# Notebook: a minibinder against universal stress protein F

The target is universal stress protein F from *Marinobacterium*, possibly a single domain of it. The binder is a 91-residue minibinder. Every structure here is a model, and every verdict on binding comes from a computed estimate of the interface, not from a measurement.

Target sequence: MYSNILIPMDPDHADLFDAQVKAAQRLLADGGTISTIYVNQNYVHHVLAATSSDRPTEIEQAILKQVKALFEAEVPKEQRGHVYSRRGVVHDEIIKKAKAIKADLIIMAACKKPLERYFLGSNTRKVMMDASCSVFVQR

Starting design: DDDDVDYSILFVKLSKDEDDDDASSSLSSLVVKIFKKDKDGNVLKVYTYTFKNLSSREVRAMRKLAIKIFEELMKGDKEPKLELEEKDLEQ

A model of the two together, with the target as the first chain:
């Protein structure tokens, strides 16, 4: 049983998140929480315009609103941890956030696209190899 | 195409806190669970592999092997076989 589960979310694949929350609920200890992280790997073009600012772009704000709505739709209030947003390399940011919040489980999807059902995603493989906590991979 | 069977895999890292910081002398346990599921997500069978007294290098090797096996399962309807060294059974 796990106390602090991190589920990376891709808002373009909301159906994966529903299944991952259900898996997390089977593994969650009483009083445990489920948190999510969205990693924006495509923010570079707006970073130059913002210069050293950490302010989210309009696109990032819209995505974060969507991520938060999905999180709240699927995770019951009593199980909610936090919604995190990071910029950078997806597997690195997932591993770093899990360590920083002391997550004891990361839930990953095996692949994001139906046409790639036979191949493990590169971020999932890297998290399985390098995470400092337990990792559950679901198809 | 959705086959009748899907798989999930769980890596359980059993902490060995307070071990020395020498990676080659650190010993840990790794549990790998592979869940065979039907298309509705019901678990049909669980395969559990427990490895104790692994160095950090051995843990990494076992993770690589388990990932390879999981990828093979994703490609076909085979029973998983982890062919690991006998020393992991002797403790």

In the model, strand 1 of the binder runs along the target's edge strand, with I9 and F11 pairing backbone to backbone with the target's V137 and V135. L10 and F35 rest on the target's F136. Helix 1 covers a neighboring patch: I67 meets R125, M128 and M129 of the target, R60 forms a salt bridge with its D130, and E71 forms one with its R125. K13 makes a backbone H-bond to the target's S134.

Each candidate below changes the parent sequence, meaning the best design so far.

## The end of strand 1 and the loop after helix 1

The first candidate carries two swaps, V12D in strand 1 and M74S in the loop after helix 1. Applied to the starting design, the pair is predicted to favor binding, and it becomes the parent sequence. V12 only grazes the target's Y2 and S134, whereas D12 forms an H-bond with Y2. M74 lies against A110, Y118, F119, L120 and R139 of the target and makes a backbone H-bond to R139; S74 keeps only a light touch on Y118. D6 loses its salt bridge with R139, while E71 gains a side-chain H-bond to the backbone of L120. A polar D12 plausibly suits polar Y2, but the swaps are not separated.

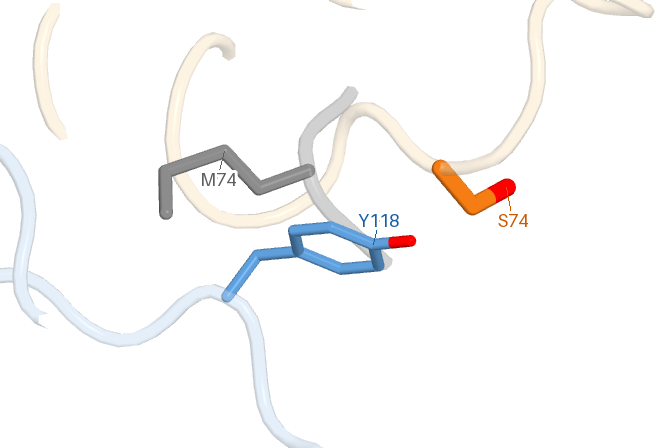
Close-up of M74S near the target's Y118, with the old side chain in gray, the new one in orange and the target in blue. Throughout, dashed lines are the polar contacts of just the one model drawn; the description keeps to bonds found in a majority of the models.

## Strand 1 and its neighbor, strand 2

The next candidate is Y7W, in strand 1. Relative to the parent sequence, it is predicted to make the interaction neither stronger nor weaker, so the parent stays. Y7 brushes the target's R139; W7 pairs with it backbone to backbone, while F70 loses its contact with V137. Both side chains are large and aromatic, which may be why little changes.

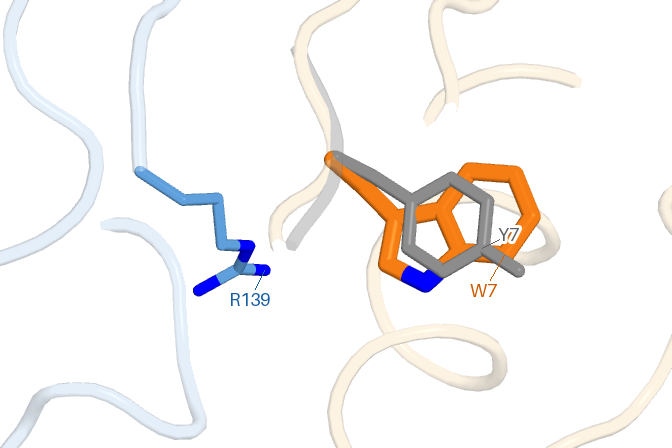
Close-up of Y7W beside the target's R139.

L10F puts a ring in the middle of strand 1. Its likely effect, by prediction, is that binding gets much weaker, and the swap is dropped. L10 sits on the target's F136. F10 does too, and also reaches Y2 and S134. The added contacts do not explain the fall; the larger side chain may simply fit less well.

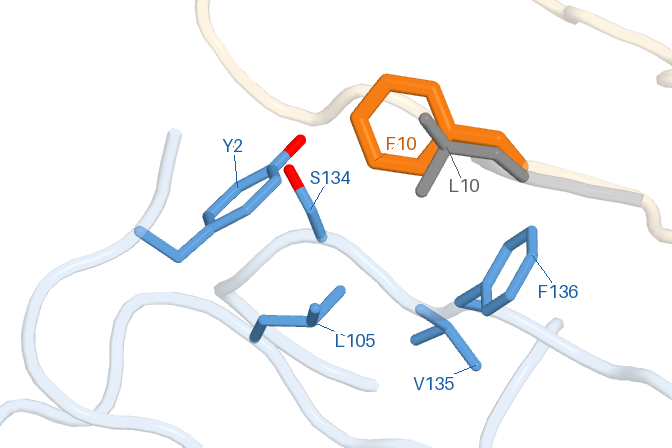
Close-up of L10F with the target's Y2, L105, S134, V135 and F136.

K37D is a swap in strand 2, built from the parent sequence. Toward the target, it is predicted to be the stronger binder, and it is carried forward. K37 skims the target's Q138 and R139, and D37 touches nothing. Elsewhere, Y7 now pairs with R139 through its backbone and rests against it, and S8 reaches Q138. Removing a positive charge from the neighborhood of positively charged R139 is a plausible reason.

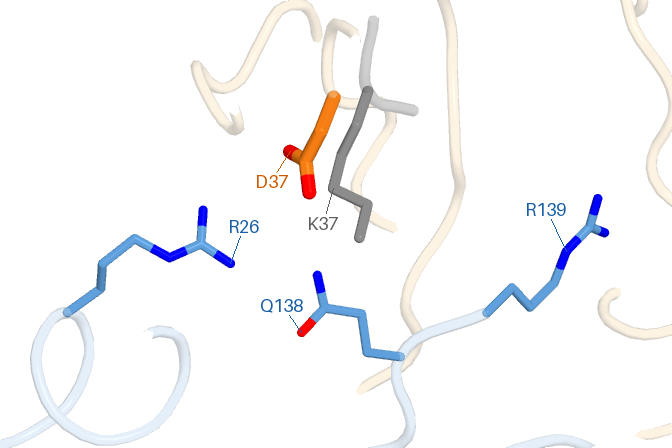
Close-up of K37D with the target's R26, Q138 and R139.

## Strand 1 and the loop that follows it

This candidate joins Y7D to K13T, the second in the loop after strand 1. Applied to the parent sequence, the pair is predicted to disfavor binding strongly, and it is set aside. D7 keeps the backbone pairing with the target's R139 but loses the side-chain contact. T13 keeps its backbone H-bond to S134 but no longer covers S132 and C133. D6 also leaves R139. Both new side chains are smaller, so they probably cover less of the target; which swap costs more is unknown.

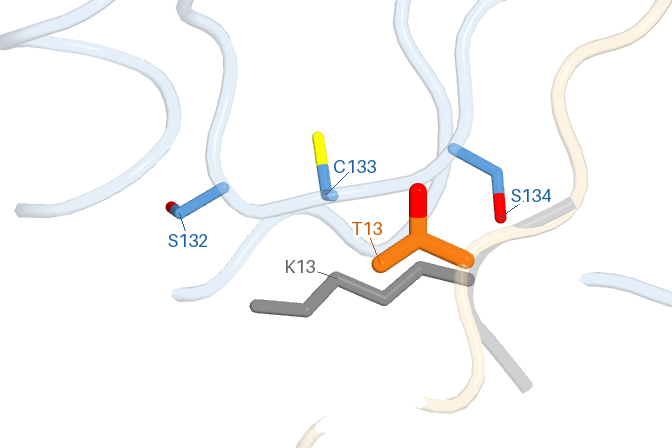
Close-up of K13T with the target's S132, C133 and S134.

Y7W returns, now with K13L. Relative to the parent sequence, the pair is predicted to make the interaction weaker, and the parent is kept. W7 loses the backbone pairing and only skims the target's V137 and R139. L13 holds its backbone H-bond to S134 but gives up S132 and C133. F11 leaves M128, and F70 loses its backbone H-bond to R139. The thinner contact around R139 may contribute, though the swaps cannot be told apart.

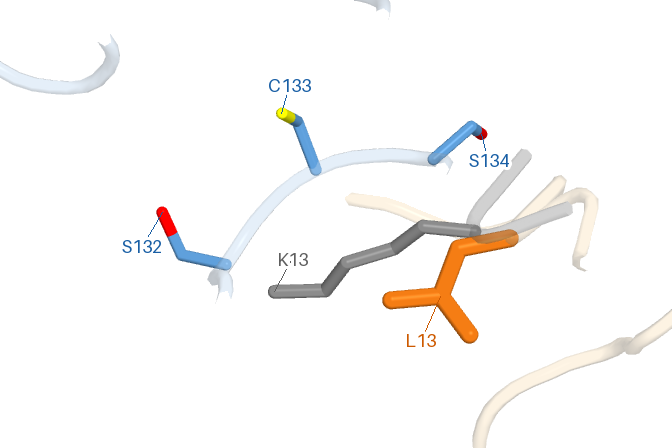
Close-up of K13L with the target's S132, C133 and S134.

F11L, in strand 1, is paired with S55I, in a loop away from the target. The likely effect is that binding gets much weaker, according to the model, so neither swap is kept. L11 still meets the target's M128 and still pairs with V135, just as F11 does. Residue 55 touches nothing in either form. Y7 loses its contact with R139, and K13 its contact with S132. Leucine lacks phenylalanine's aromatic ring, which may matter here, but S55I is not ruled out.

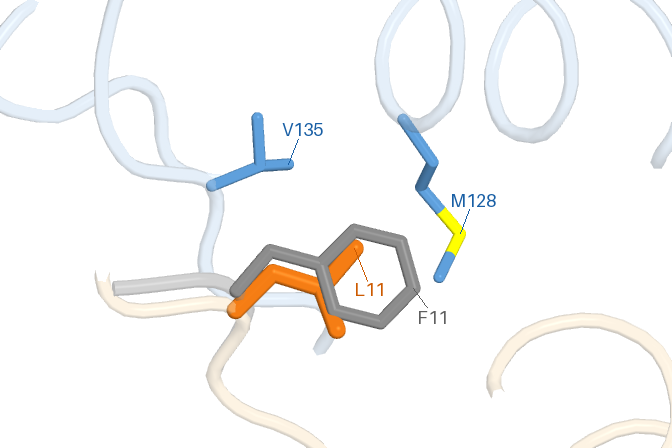
Close-up of F11L with the target's M128 and V135.

Another candidate combines Y7W with D77N, a loop swap. Built from the parent sequence, it is predicted to be the weaker binder toward the target, and it is not adopted. W7 merely grazes the target's R139, without the backbone pairing that Y7 has. Neither D77 nor N77 makes contact. F70 and L73 both lose backbone H-bonds to R139. Those losses around one residue fit the result, without showing which swap causes them.

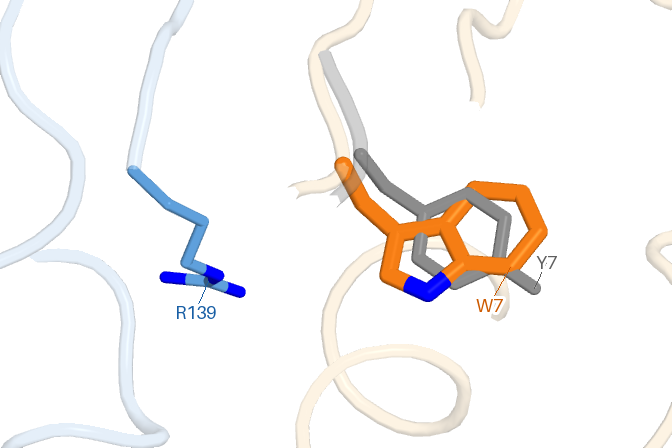
Close-up of Y7W, here in the candidate with D77N, beside the target's R139.

## Helix 1 and the loops beyond it

R63K, on helix 1, comes with L73E, in the following loop. Applied to the parent sequence, the two are predicted to disfavor binding, and the parent stands. K63 does what R63 does: its side chain H-bonds to the backbone of the target's M128 and M129 and lies on M129. E73 loses the backbone H-bond that L73 makes to R139, and Y7 and F70 lose theirs as well. That shared loss is the likelier reason, though R63K is not cleared.

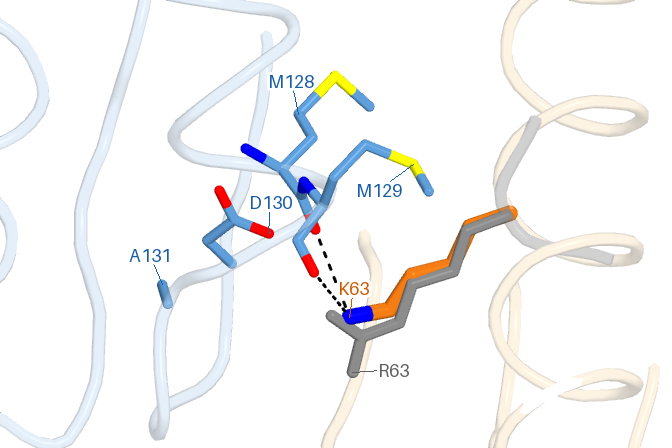
Close-up of R63K with the target's M128, M129, D130 and A131.

F70Y, at the end of helix 1, is tried with K75F, in the loop. Relative to the parent sequence, the pair is predicted to make the interaction weaker, and it goes no further. Y70 stays on the target's L120 and R139 and H-bonds to R139 through its side chain, but loses V137 and the backbone H-bond. F75 rests on E116, where K75 forms a salt bridge. A neutral ring cannot replace that charge pairing, which may be part of the cost.

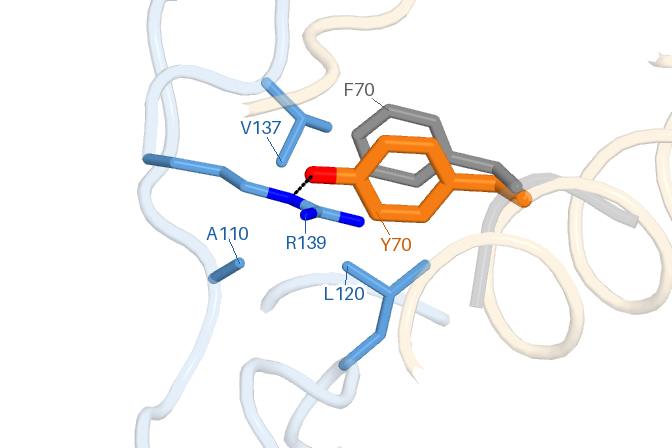
Close-up of F70Y with the target's A110, L120, V137 and R139.

E83K reverses a charge in a distant loop. The likely effect is that binding gets neither stronger nor weaker, as predicted, and the parent sequence is unchanged. Neither side chain reaches the target. Small shifts appear elsewhere: I9 gains M128, while D6 loses R139 and E71 loses F119. Distance from the target plausibly explains why the charge matters so little.

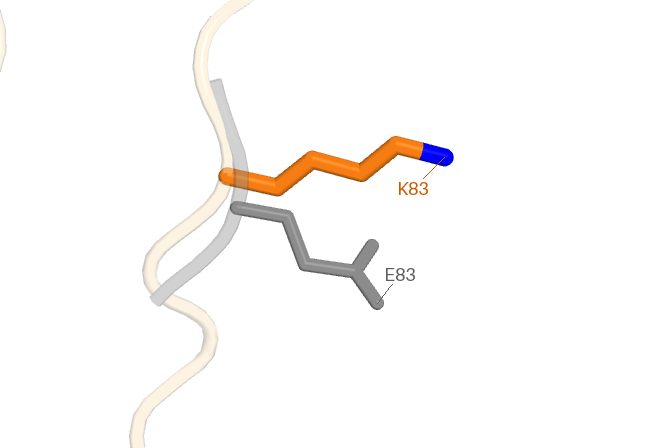
Close-up of E83K, with no target residue close enough to be drawn.

## The K13 loop and positions off the interface

K13L is now tested alone. Built from the parent sequence, it is predicted to be the weaker binder toward the target, and K13 remains. L13 keeps the backbone H-bond to the target's S134 and the contact with C133, but loses S132. E71 also leaves F119, and L73 loses its backbone H-bond to R139. An oily side chain is probably less at home beside polar S132 than a charged lysine.

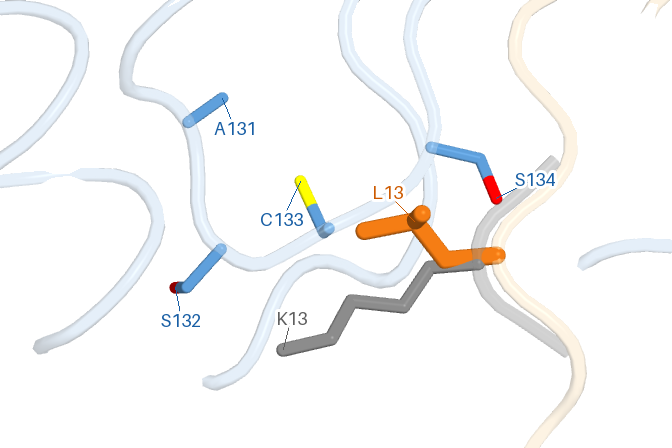
Close-up of K13L with the target's A131, S132, C133 and S134.

K52E, in strand 3, is combined with L82Y, in a loop. Applied to the parent sequence, the pair is predicted to disfavor binding strongly, and both are discarded. None of the four side chains, old or new, touches the target. Even so, Y7 loses both its pairing and its contact with R139, and S8 loses Q138. Nothing at the swapped positions explains this; the effect may be indirect.

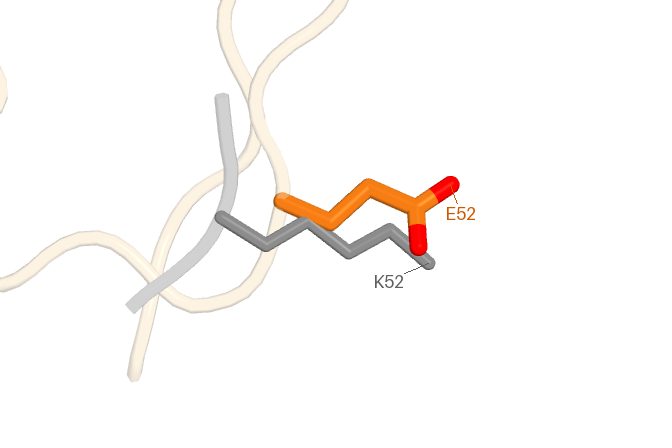
Close-up of K52E, with no target residue close enough to be drawn.

D37Y revisits strand 2. Relative to the parent sequence, it is predicted to make the interaction neither stronger nor weaker, so D37 stays. D37 makes no contact, Y37 grazes the target's F136, and D6 loses R139. Neither side chain brings a positive charge near R139, which may be why they come out alike.

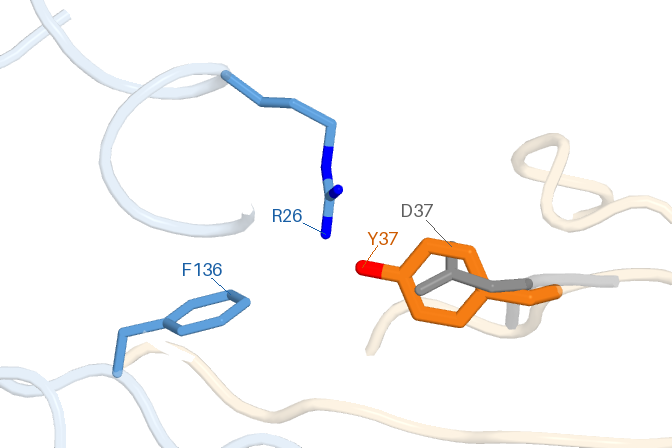
Close-up of D37Y with the target's R26 and F136.

## Strand 1 and the end of helix 1

Y7R is combined with K13M. The likely effect is that binding gets much weaker, on the model's estimate, and the candidate is rejected. R7 abandons the target's R139, making a backbone H-bond to Y118 and lying against it instead. M13 keeps its backbone H-bond to S134 but loses S132 and C133. F70 and L73 lose their backbone H-bonds to R139. Two arginines would be expected to repel each other, a plausible part of the cost alongside K13M.

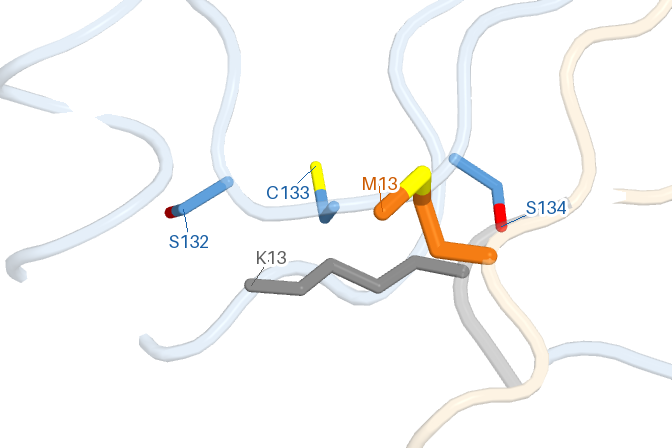
Close-up of K13M with the target's S132, C133 and S134.

Y7Q is paired with L73E. Built from the parent sequence, the candidate is predicted to be a much weaker binder toward the target, and the parent holds. Q7 keeps both the backbone pairing and the contact with R139. E73 only skims R139 and loses the backbone H-bond, while S8 leaves Q138 and E71 leaves F119. Glutamine has no aromatic ring, which may count against it, but L73E could be equally to blame.

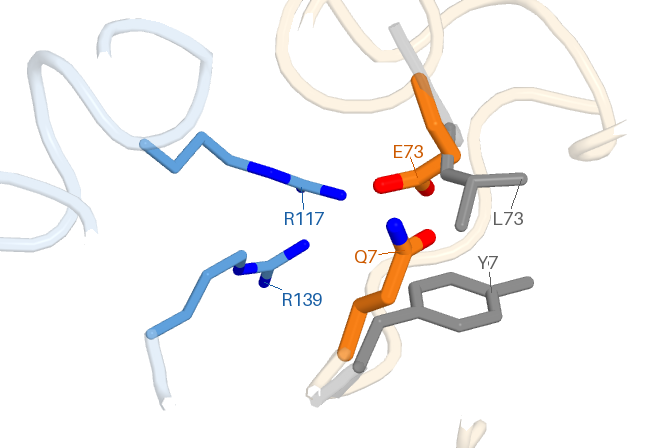
Close-up of Y7Q and L73E with the target's R117 and R139.

Y7W now accompanies E71L, on helix 1. Applied to the parent sequence, the pair is predicted to disfavor binding strongly, and it is not kept. The whole binder shifts in the model. W7 loses the target altogether. L71 still lies on F119 and L120 but loses the side-chain H-bond to L120's backbone and the salt bridge with R125. Leucine has no charge to offer R125, a likely contributor, though Y7W is present too.

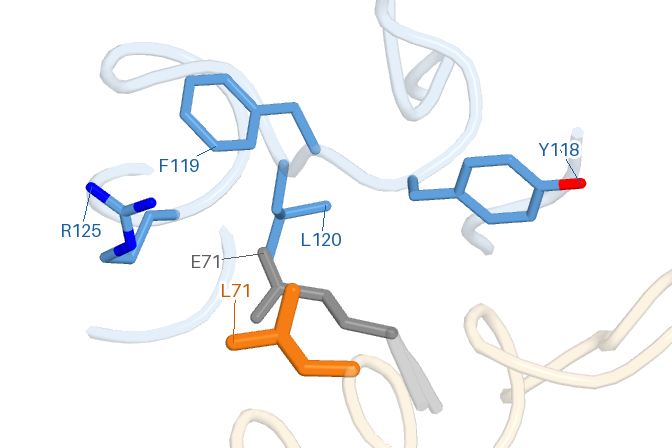
Close-up of E71L with the target's Y118, F119, L120 and R125.

D6Y and L10Y place two tyrosines in strand 1. Relative to the parent sequence, they are predicted to make the interaction much weaker, and the parent is retained. D6 rests on the target's R139, while Y6 just grazes R139 and K112. Y10 stays on F136 and gains contact and an H-bond with Y2. K13 loses S132 and C133. Giving up a negative charge beside R139 may hurt, but L10Y shares the responsibility.

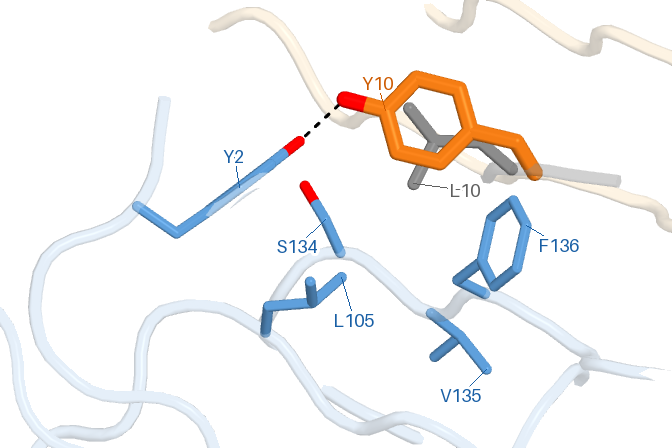
Close-up of L10Y with the target's Y2, L105, S134, V135 and F136.

L10A and F11L trim two neighbors in strand 1. The likely effect is that binding gets much weaker, again by prediction, and the parent sequence is unchanged. A10 still meets the target's F136, and L11 still meets M128 and pairs with V135. Y7, however, loses its backbone pairing with R139, S8 leaves Q138 and K13 leaves S132. Smaller side chains probably fill the interface less fully, with the two swaps inseparable.

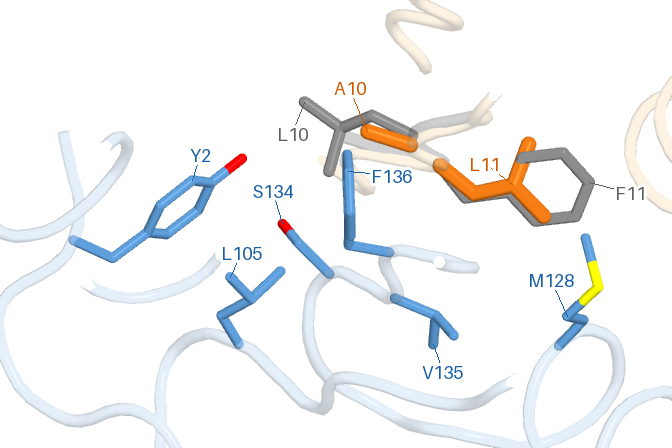
Close-up of F11L and L10A with the target's Y2, L105, M128, S134, V135 and F136.

## The design that stands

The best design is the start plus V12D, M74S and K37D, and it is predicted to bind better than the start. D12 now H-bonds to both Y2 and S134 of the target.

Final design: DDDDVDYSILFDKLSKDEDDDDASSSLSSLVVKIFKDDKDGNVLKVYTYTFKNLSSREVRAMRKLAIKIFEELSKGDKEPKLELEEKDLEQ

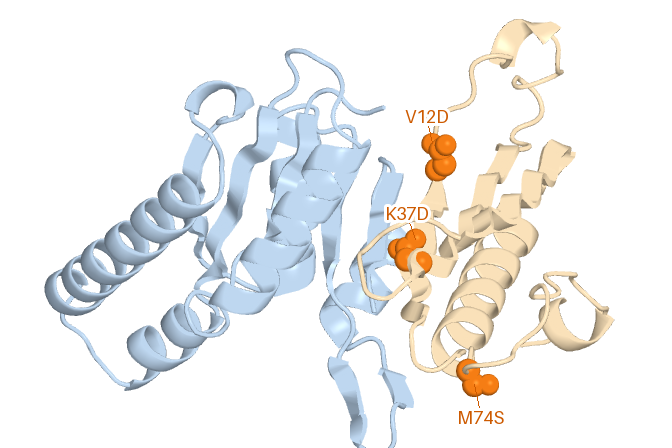
The whole final complex, with the target in pale blue, the binder in pale orange and the side chains that differ from the start as orange spheres.

## What this target wants from a binder

The predictions favor a strand that pairs along the target's V135 and V137, beside a helix that covers R125, M128 and M129.

On the strand, the clearest lesson is at position 10: leucine on the target's F136 is favored, since phenylalanine alone is predicted to cost a lot. Tyrosine and alanine also fare badly there, though only in company. Phenylalanine looks preferable at 11, but both tests of leucine include another swap. At 7, keep an aromatic side chain near R139. Tryptophan alone matches tyrosine in the earlier parent, but its later pairings all fare worse, so tyrosine is the safer choice. Aspartate, arginine and glutamine do poorly in combinations. An acid at 6 suits R139, on limited evidence.

At 13, lysine is favored over leucine, and threonine and methionine give no encouragement in their pairs. At 37, avoid a positive charge near R139; aspartate and tyrosine score alike. Aspartate at 12 and serine at 74 arrive together, so their separate value is unknown.

On the helix side, the contacts support an acid at 71 facing R125, a basic residue at 60 facing D130, and oily side chains at 67 and 70. In the loop, lysine at 75 suits E116. Positions 60 and 67 are never varied, and 70, 71 and 75 change only alongside other swaps, so these remain suggestions. Finally, a position off the interface is not automatically free: E83K is predicted to be harmless, but K52E with L82Y is not.